The target is a C_GCAxxG_C_C family protein from Paludibacteraceae.

Target sequence: MSRKKSEEYFHVLPENLNCAQALLKGFQKEFTISDAEIEEFRAWGGGRAEGGICGALFAAERLLRQAGKPSIESEFIAATGHRNCPDIKESAFPCPHCVRIADELVEKKL

Starting nanobody, numbered sequentially along the chain: QVQLQQSGGGLVQAGGSLRLSCAASGRTSSIIDTGWFRQAPGKEREFVGGINWYFGTTTYADSVRGRFTISRDDAKATVYLQMNSLKPEDTAVYYCATVVLSRSGGFYDPKIIWGQGTQVTVSS

Folding the sequences together gives this model.
Amino acid sequence: MSRKKSEEYFHVLPENLNCAQALLKGFQKEFTISDAEIEEFRAWGGGRAEGGICGALFAAERLLRQAGKPSIESEFIAATGHRNCPDIKESAFPCPHCVRIADELVEKKL
Amino acid sequence: QVQLQQSGGGLVQAGGSLRLSCAASGRTSSIIDTGWFRQAPGKEREFVGGINWYFGTTTYADSVRGRFTISRDDAKATVYLQMNSLKPEDTAVYYCATVVLSRSGGFYDPKIIWGQGTQVTVSS
């Protein structure tokens, strides 16, 4: 069976995970991520990560750095148009699609 | 703002069917997900199932899988819960809940908007 993708967790009830949490959840088994760590990433959604970076991108960069893999920031910007949550929102690019893109890019680098 | 109005419900014999509705109004473009919950007397509220507004994917609790179906009418911004093969154990107040993202203090946080609840009673 294929992995349940990160976008399938984004603000889906009942867990209501933010974009950073959803990204981690999608890779929970692959990176052996604890539930406590996913809960800690509640702090990095909604534009709260440093510089307003998209929470999904923030989480993805953390996982890639942990795995010794290259950044996906340039590819993410090419696909979504922006690095930061406010700019993505202002451009009306769908946040659920940002989570999907981050998930796809991480999977590609593994 | 998003407001929710529930309709449907009532009394039905075991094996019967009912359809619940959850109609959203206001800034419905901000809706991400709608879920159904239920609460029987003396019990904690439990998740029944939900539908993602962007991807259209549905999820169901094990206790209702195969018996309940969630669908959405985009034009009416309404989510339905079709309940078939009802059992006395399905007796509860059913609530719809909708996740919206709202801006507060420069951040985008989820807010859960709850419907008013509707009673479903399944007699043996």
């Amino acid at each position: 069976m294929s992995r349940k993708k990160s976008e399938e967790y984004f603000h889906v009830l009942p867990e209501n995970l933010n974009c950073a949490q959803a990204l981690l959840k999608g890779f929970q088994k692959e990176f052996t991520i604890s539930d406590a760590e996913i809960e800690e990433f509640r702090a990095w959604g909604g534009g709260r990560a440093e510089g307003g970076i998209c929470g999904a991108l923030f989480a993805a960069e953390r996982l890639l750095r942990q795995a010794g893999k290259p950044s996906i920031e340039s590819e993410f910007i090419a696909a979504t148009g922006h690095r930061n949550c406010p700019d993505i929102k202002e451009s009306a690019f769908p946040c659920p699609h940002c989570v999907r893109i981050a998930d796809e890019l991480v999977e590609k680098k593994l | 703002q998003v407001q929710l109005q529930q309709s449907g419900g009532g009394l039905v014999q075991a094996g019967g069917s009912l359809r619940l509705s959850c109609a959203a109004s206001g800034r419905t473009s901000s809706i991400i997900d709608t879920g159904w919950f239920r609460q029987a007397p003396g019990k904690e509220r439990e998740f029944v199932g939900g539908i993602n507004w962007y991807f259209g994917t549905t999820t169901y609790a094990d206790s209702v899988r195969g018996r309940f179906t969630i669908s959405r009418d985009d034009a009416k911004a309404t989510v339905y819960l079709q309940m078939n093969s009802l059992k006395p154990e399905d007796t509860a107040v059913y609530y719809c809940a909708t996740v919206v993202l709202s801006r507060s203090g420069g951040f985008y946080d989820p807010k859960i908007i709850w419907g008013q609840g509707t009673q479903v009673t399944v007699s043996s």

All structures and binding effects here are computed rather than measured, and may be mistaken.

The first trial combines p.Ile32Phe in the nanobody's CDR1 with p.Tyr54Leu in CDR2, and predicted affinity falls. Ile32 packs against target His11, and the larger phenylalanine also reaches Phe10 and Pro96. Tyr54, however, lies against target Pro94, Pro96 and His97 and hydrogen bonds to His97, whereas leucine, with no polar group, keeps only Pro96. Nanobody Phe55 also loses target Arg100, and Tyr108 loses target Cys85. These losses may outweigh the gains, though neither replacement is tested alone.

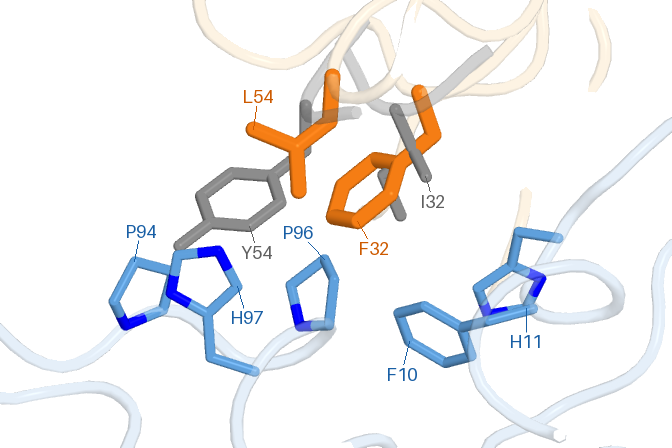
The replacements p.Ile32Phe and p.Tyr54Leu with target Phe10, His11, Pro94, Pro96 and His97, showing old side chains in gray, new ones in orange and target residues in blue. Each close-up shows one of several predicted models, with close polar atoms joined by dashes; the text goes by what most predictions agree on, which may be fewer bonds.

In the second trial, p.Phe107Gly in CDR3 is predicted to impair binding. The phenylalanine ring rests on target Gly47 and Arg48, while glycine only grazes Gly46 and Lys89. Removing the ring probably gives up useful packing that nothing in this sequence makes up for.

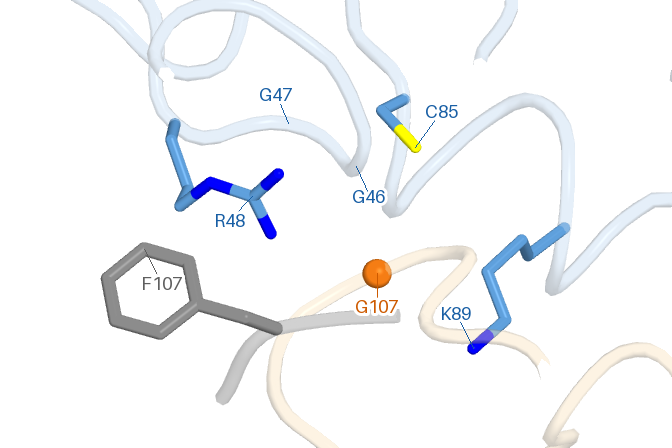
The replacement p.Phe107Gly with target Gly46, Gly47, Arg48, Cys85 and Lys89.

The third trial makes p.Ala97Ile at the base of CDR3, and computed binding goes down sharply. Ala97 makes only glancing contact with target Leu13, and with isoleucine the complex cannot be modelled reliably. A bulky, branched side chain may crowd the space for Leu13 or disturb the nanobody's own packing. A light contact need not mean there is room to spare.

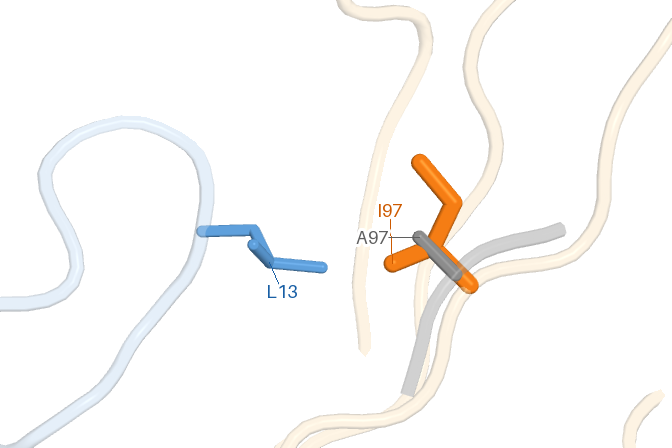
The replacement p.Ala97Ile with target Leu13.

The replacement p.Tyr54Glu, in the fourth trial, is predicted to be neutral. Glutamate gives up the tyrosine's contact with target Pro94 but still packs on Pro96 and His97 and keeps a hydrogen bond to His97. Nanobody Ile32 also gains target Phe10. An aromatic ring thus appears dispensable here if a polar group can still reach the histidine. The parent sequence, meaning the best design so far, remains the starting nanobody.

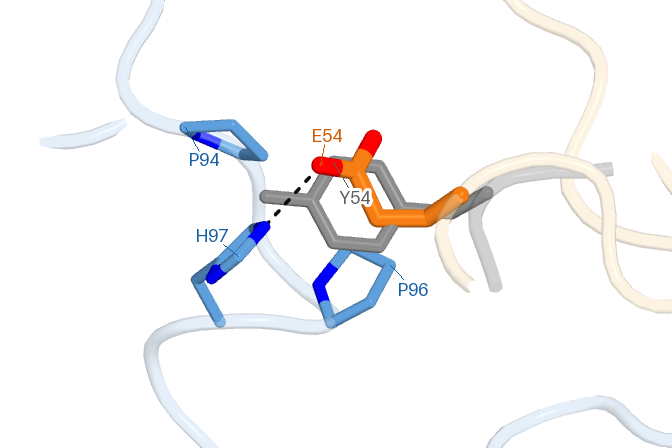
The replacement p.Tyr54Glu with target Pro94, Pro96 and His97.

With p.Ile112Asn in CDR3, the fifth trial brings a large fall in predicted affinity. Ile112 just brushes target Leu13 and Asn16, yet the asparagine variant has no dependable modelled position on the target. So little direct contact hardly explains the loss. The hydrophobic isoleucine may instead support the shape of CDR3 in a way that a small polar amide cannot.

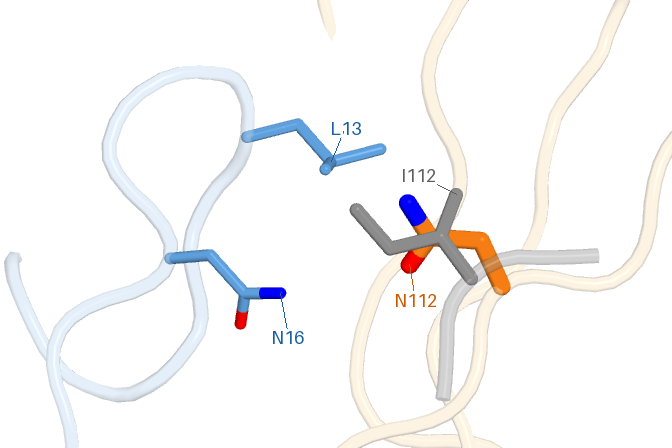
The replacement p.Ile112Asn with target Leu13 and Asn16.

The sixth trial, p.Asn52Glu in CDR2, is predicted to be deleterious. Asn52 sits at the edge of contact with target Phe10 and Val12, and glutamate leaves the arrangement of the complex uncertain. One plausible reason is that a carboxylate is costly to strip of water beside two nonpolar side chains.

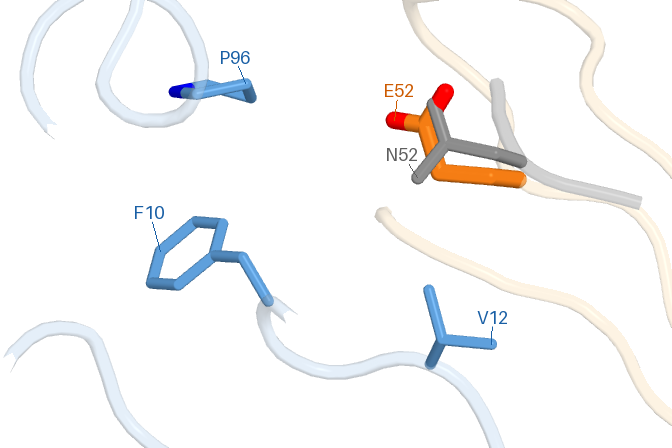
The replacement p.Asn52Glu with target Phe10, Val12 and Pro96.

The seventh trial pairs p.Phe107Asp with p.Pro110Asp, both in CDR3, and computed binding goes up. Asp107 has no consistent partner where phenylalanine packed on target Gly47 and Arg48. Asp110 retains the proline's contact with target His11 but not its packing on Asn16. Elsewhere, nanobody Ile32 gains target Phe10, Phe55 loses target Arg100, and Tyr108 loses its backbone hydrogen bond to target Gly46. These contacts do not explain the improvement, and this trial cannot divide the credit. Both replacements enter the parent sequence.

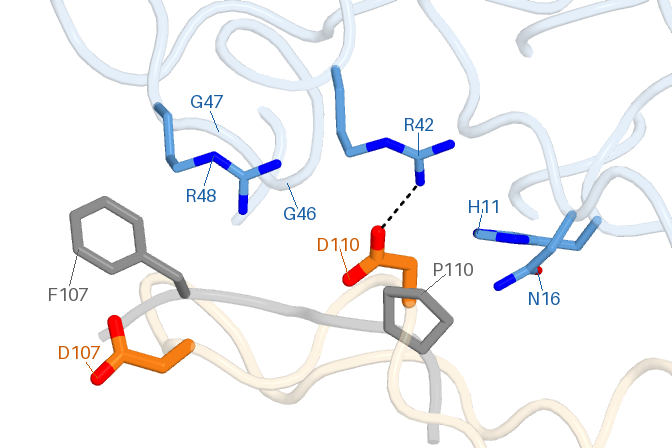
The replacements p.Phe107Asp and p.Pro110Asp with target His11, Asn16, Arg42, Gly46, Gly47 and Arg48.

Predicted affinity falls in the eighth trial, which makes p.Asp110His. Histidine packs on target His11 as aspartate does, and even adds a hydrogen bond to Asn16. The contacts therefore point the opposite way from the outcome. The smaller size or negative charge of aspartate may matter more than the added bond.

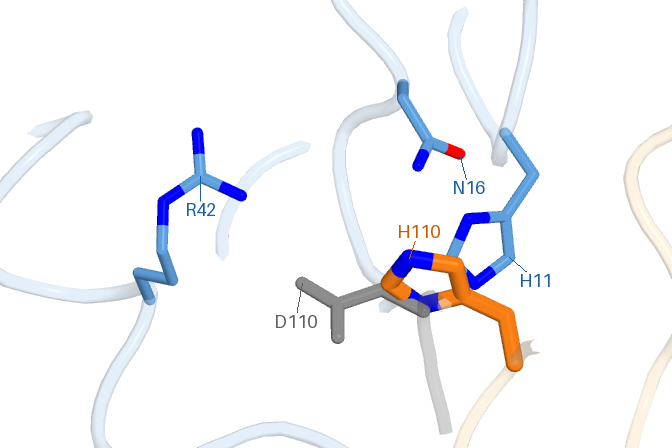
The replacement p.Asp110His with target His11, Asn16 and Arg42.

In the ninth trial, p.Ile112Tyr is predicted to impair binding severely. Tyrosine turns the isoleucine's faint contacts with target Leu13 and Asn16 into real packing and hydrogen bonds to the backbone of Pro14. Its neighbors lose ground, however. Nanobody Asp33 trades its hydrogen bond to the target Leu13 backbone for simple packing, Phe37 loses target Pro14, and Leu101 loses target His11. The large ring seems to make its own contacts by unseating this target loop from the rest of the nanobody.

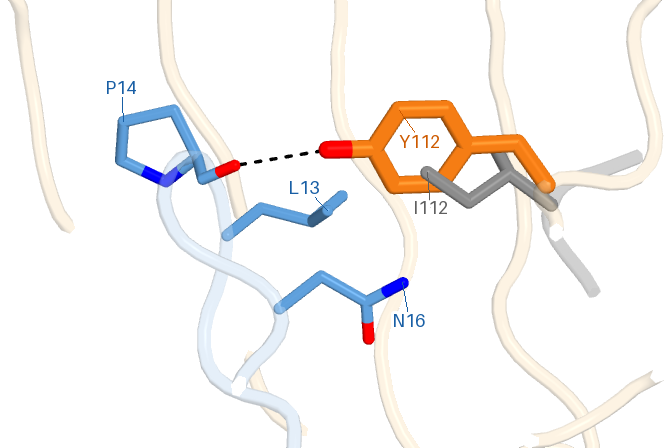
The replacement p.Ile112Tyr with target Leu13, Pro14 and Asn16.

The tenth trial introduces p.Arg103Lys and p.Gly105Gln in CDR3, and computed binding is essentially unchanged. Lysine keeps the arginine's positive charge and slight contact with target Lys89, and also skims Glu90. Glutamine packs on target Pro86, which glycine scarcely reaches. This stretch of the loop appears tolerant, although opposing effects could cancel. Neither replacement is kept.

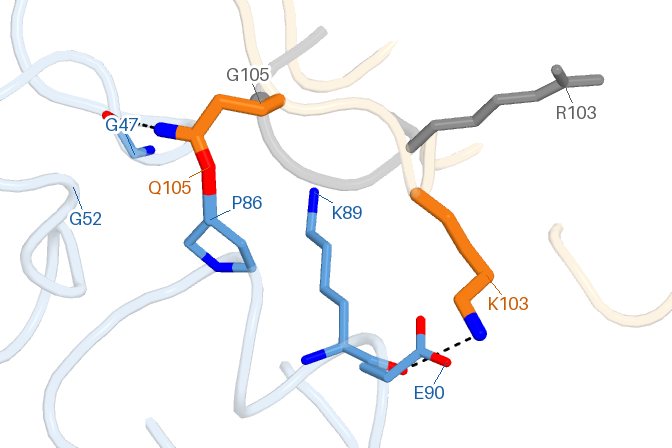
The replacements p.Arg103Lys and p.Gly105Gln with target Gly47, Gly52, Pro86, Lys89 and Glu90.

Predicted affinity rises with p.Asn52Gln in the eleventh trial. Glutamine is one methylene longer than asparagine and packs on target Val12, which asparagine only grazes. Nearby, nanobody Phe55 regains target Arg100. Glutamate offers similar length but was unfavorable in an earlier parent sequence, so the position probably benefits from extra reach without a negative charge. Gln52 is carried forward.

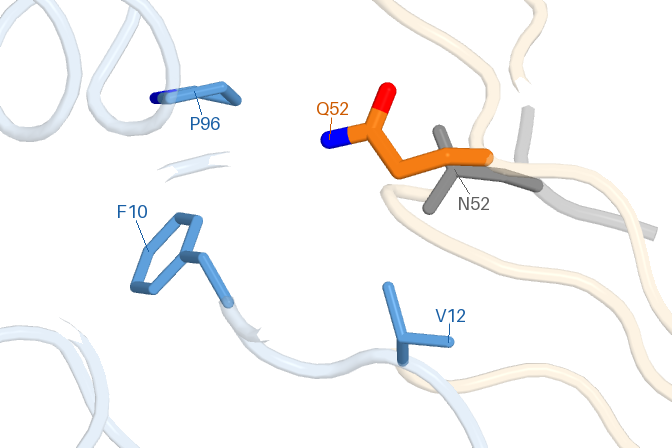
The replacement p.Asn52Gln with target Phe10, Val12 and Pro96.

The twelfth trial restores the original proline through p.Asp110Pro, and computed binding goes down. In the current parent sequence, Asp110 both packs on target His11 and hydrogen bonds to Asn16. Proline keeps the packing but cannot form that bond, and nanobody Asp33 also loses its contact with target His11. This isolates a predicted benefit from Asp110. Since histidine also bonded to Asn16 and still did worse than aspartate, the hydrogen bond is unlikely to be the whole reason.

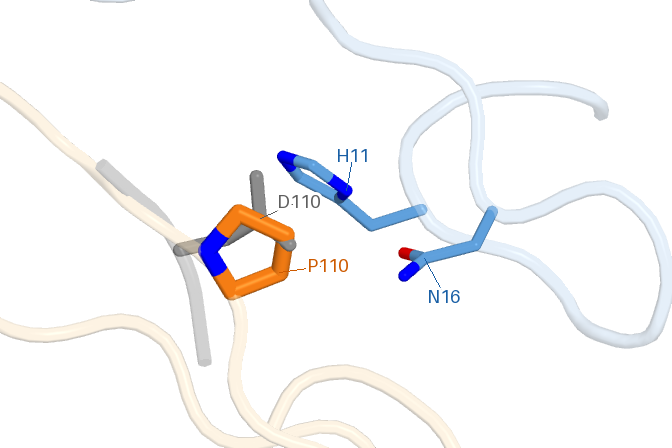
The replacement p.Asp110Pro with target His11 and Asn16.

For p.Tyr108Asn in CDR3, the thirteenth trial predicts a neutral effect on binding. In this parent sequence, Tyr108 packs on target Gly46 and Lys89 and again forms a backbone-to-backbone hydrogen bond with Gly46. Asparagine exchanges these for a hydrogen bond to target Arg48. The new polar contact may roughly offset what is lost, and tyrosine stays.

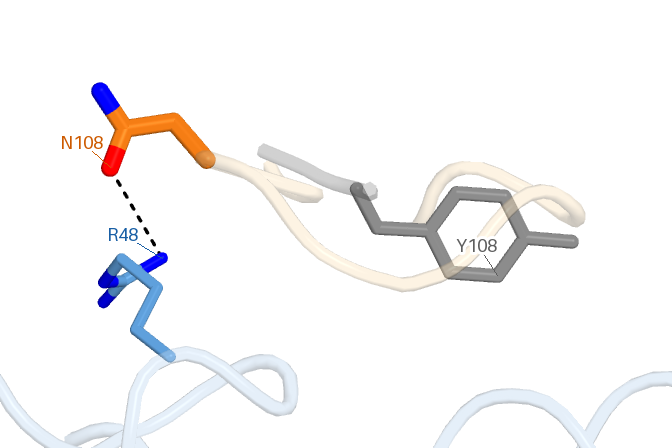
The replacement p.Tyr108Asn with target Arg48, showing the old nanobody laid onto the new pose.

The fourteenth trial combines p.Asp33Lys in CDR1 with p.Asp107Leu in CDR3, and the pair is predicted to be strongly deleterious. Asp33 packs on target His11 and Val12 and hydrogen bonds to the Leu13 backbone, while Asp107 only skirts target Gly46, Gly47 and Arg48. No reliable model of the complex emerges for the variant. Lysine is the likelier culprit, since it is longer, oppositely charged and unable to accept a hydrogen bond from a backbone amide, but the two effects are not separated.

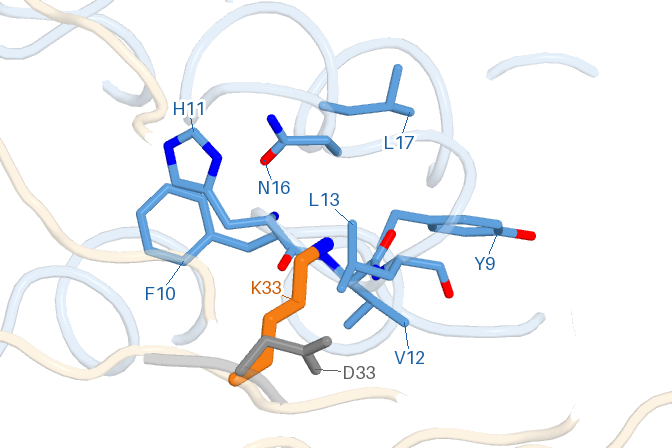
The replacement p.Asp33Lys with target Tyr9 through Leu13, Asn16 and Leu17, showing the variant laid onto the earlier design's pose.

In the fifteenth trial, p.Asp107Gly is predicted to improve binding, and Gly107 joins the parent sequence. Aspartate lightly touches target Gly46, Gly47 and Arg48, and glycine just as lightly touches Gly46, Gly47 and Cys85, so contacts alone say little. Glycine may let the loop settle without holding a poorly paired charge near the target. The same residue was unfavorable in the second trial, but there it displaced a well-packed phenylalanine in a different sequence. The value of a replacement depends on what it removes and what surrounds it.

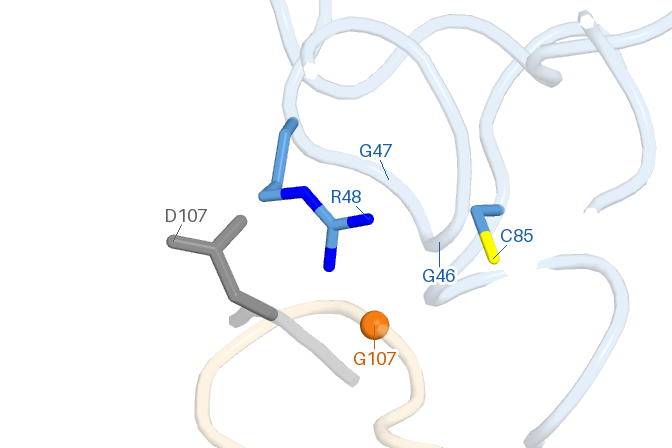
The replacement p.Asp107Gly with target Gly46, Gly47, Arg48 and Cys85.

Computed binding goes down when the sixteenth trial makes p.Trp53Leu in CDR2. Neither tryptophan nor leucine has a lasting contact with the target. Nanobody Asp33 even gains packing on target Leu13, and Gln52 gains a hydrogen bond to the target Phe10 backbone. The interface does not account for the loss, which may reflect a role for the tryptophan in shaping CDR2.

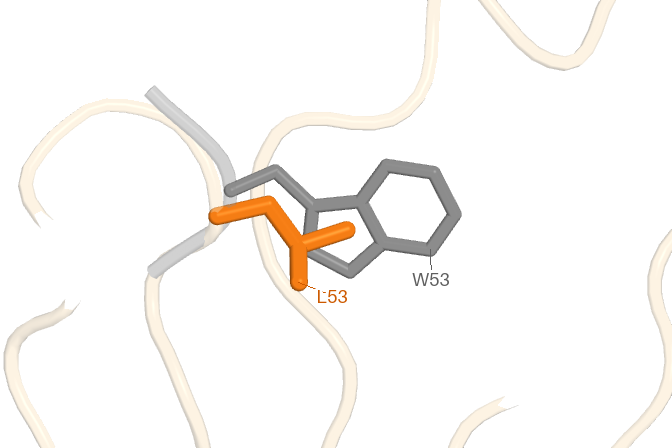
The replacement p.Trp53Leu, with no target residue close enough to be drawn.

The seventeenth trial joins p.Trp53Leu to p.Ile112Tyr, and predicted affinity falls steeply. Leu53 stays clear of the target, while Tyr112 again packs on target Leu13 and Asn16. Nanobody Gln52 and Thr59 gain hydrogen bonds to the backbones of target Phe10 and Leu13 respectively, and Thr57 gains target Val12. Meanwhile, nanobody Ile32 loses target Pro96, and Asp33 loses both target Val12 and its bond to Leu13. That bond disappears in both Tyr112 variants, which suggests that the tyrosine shifts the target loop. Neither replacement is retained.

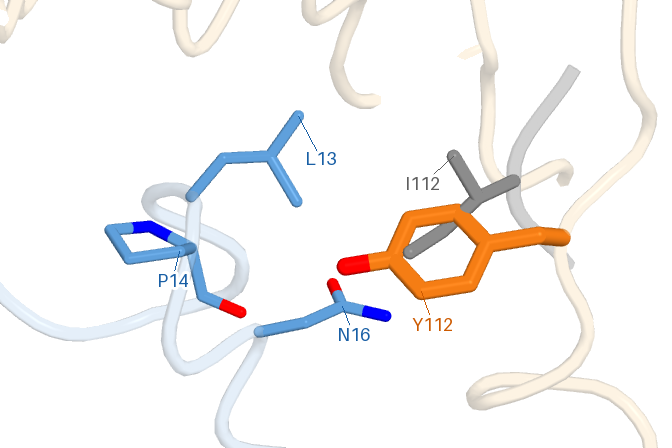
The replacement p.Ile112Tyr with target Leu13, Pro14 and Asn16.

The best design overall comes from the fifteenth trial and differs from the start by p.Asn52Gln, p.Phe107Gly and p.Pro110Asp. Its computed binding is far better than that of the starting nanobody, although confidence in the modelled interface is only moderate.

Final nanobody sequence: QVQLQQSGGGLVQAGGSLRLSCAASGRTSSIIDTGWFRQAPGKEREFVGGIQWYFGTTTYADSVRGRFTISRDDAKATVYLQMNSLKPEDTAVYYCATVVLSRSGGGYDDKIIWGQGTQVTVSS

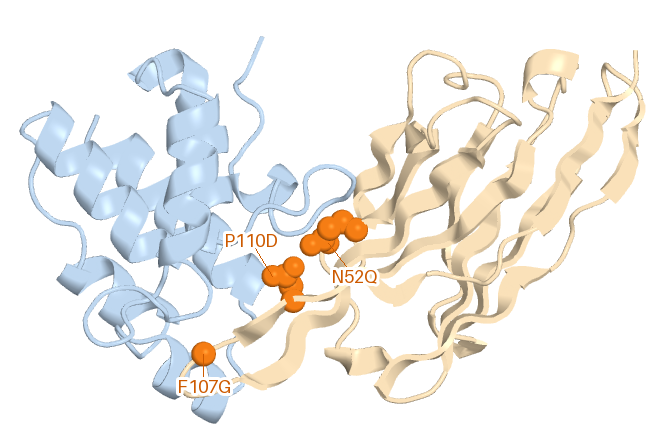
The whole final complex, with the target in pale blue, the nanobody in pale orange and the side chains that differ from the start as orange spheres.

Against this target, the predictions favor a close, largely hydrophobic fit around its loop from Phe10 to Asn16. Nanobody framework residues Phe37 and Phe47 cover target Leu13 and Pro14, while nanobody Ile32, Val99 and Leu101 surround target His11. Polar residues complete the fit: nanobody Asp33 bonds to the target Leu13 backbone, a neutral glutamine at 52 reaches target Val12, and aspartate at 110, preferred over proline or histidine, meets target His11 and Asn16.

Two further patches carry the interface. Nanobody Tyr54 and Phe55 lie around target Pro96, and position 54 appears to suit a side chain that can both pack and hydrogen bond to target His97. Near the target's Gly46 to Arg48 loop, nanobody Asp109 forms a salt bridge with Arg48, position 108 accepts tyrosine or asparagine, and glycine is preferred to aspartate at 107 in a sequence with Gln52 and Asp110.

The predictions also favor keeping nanobody Ala97, Ile112 and Trp53, although they touch the target little or not at all. They disfavor added bulk at 97, asparagine or tyrosine at 112, a negative charge at 52, and new contacts that come at the cost of Asp33's hold on the target backbone.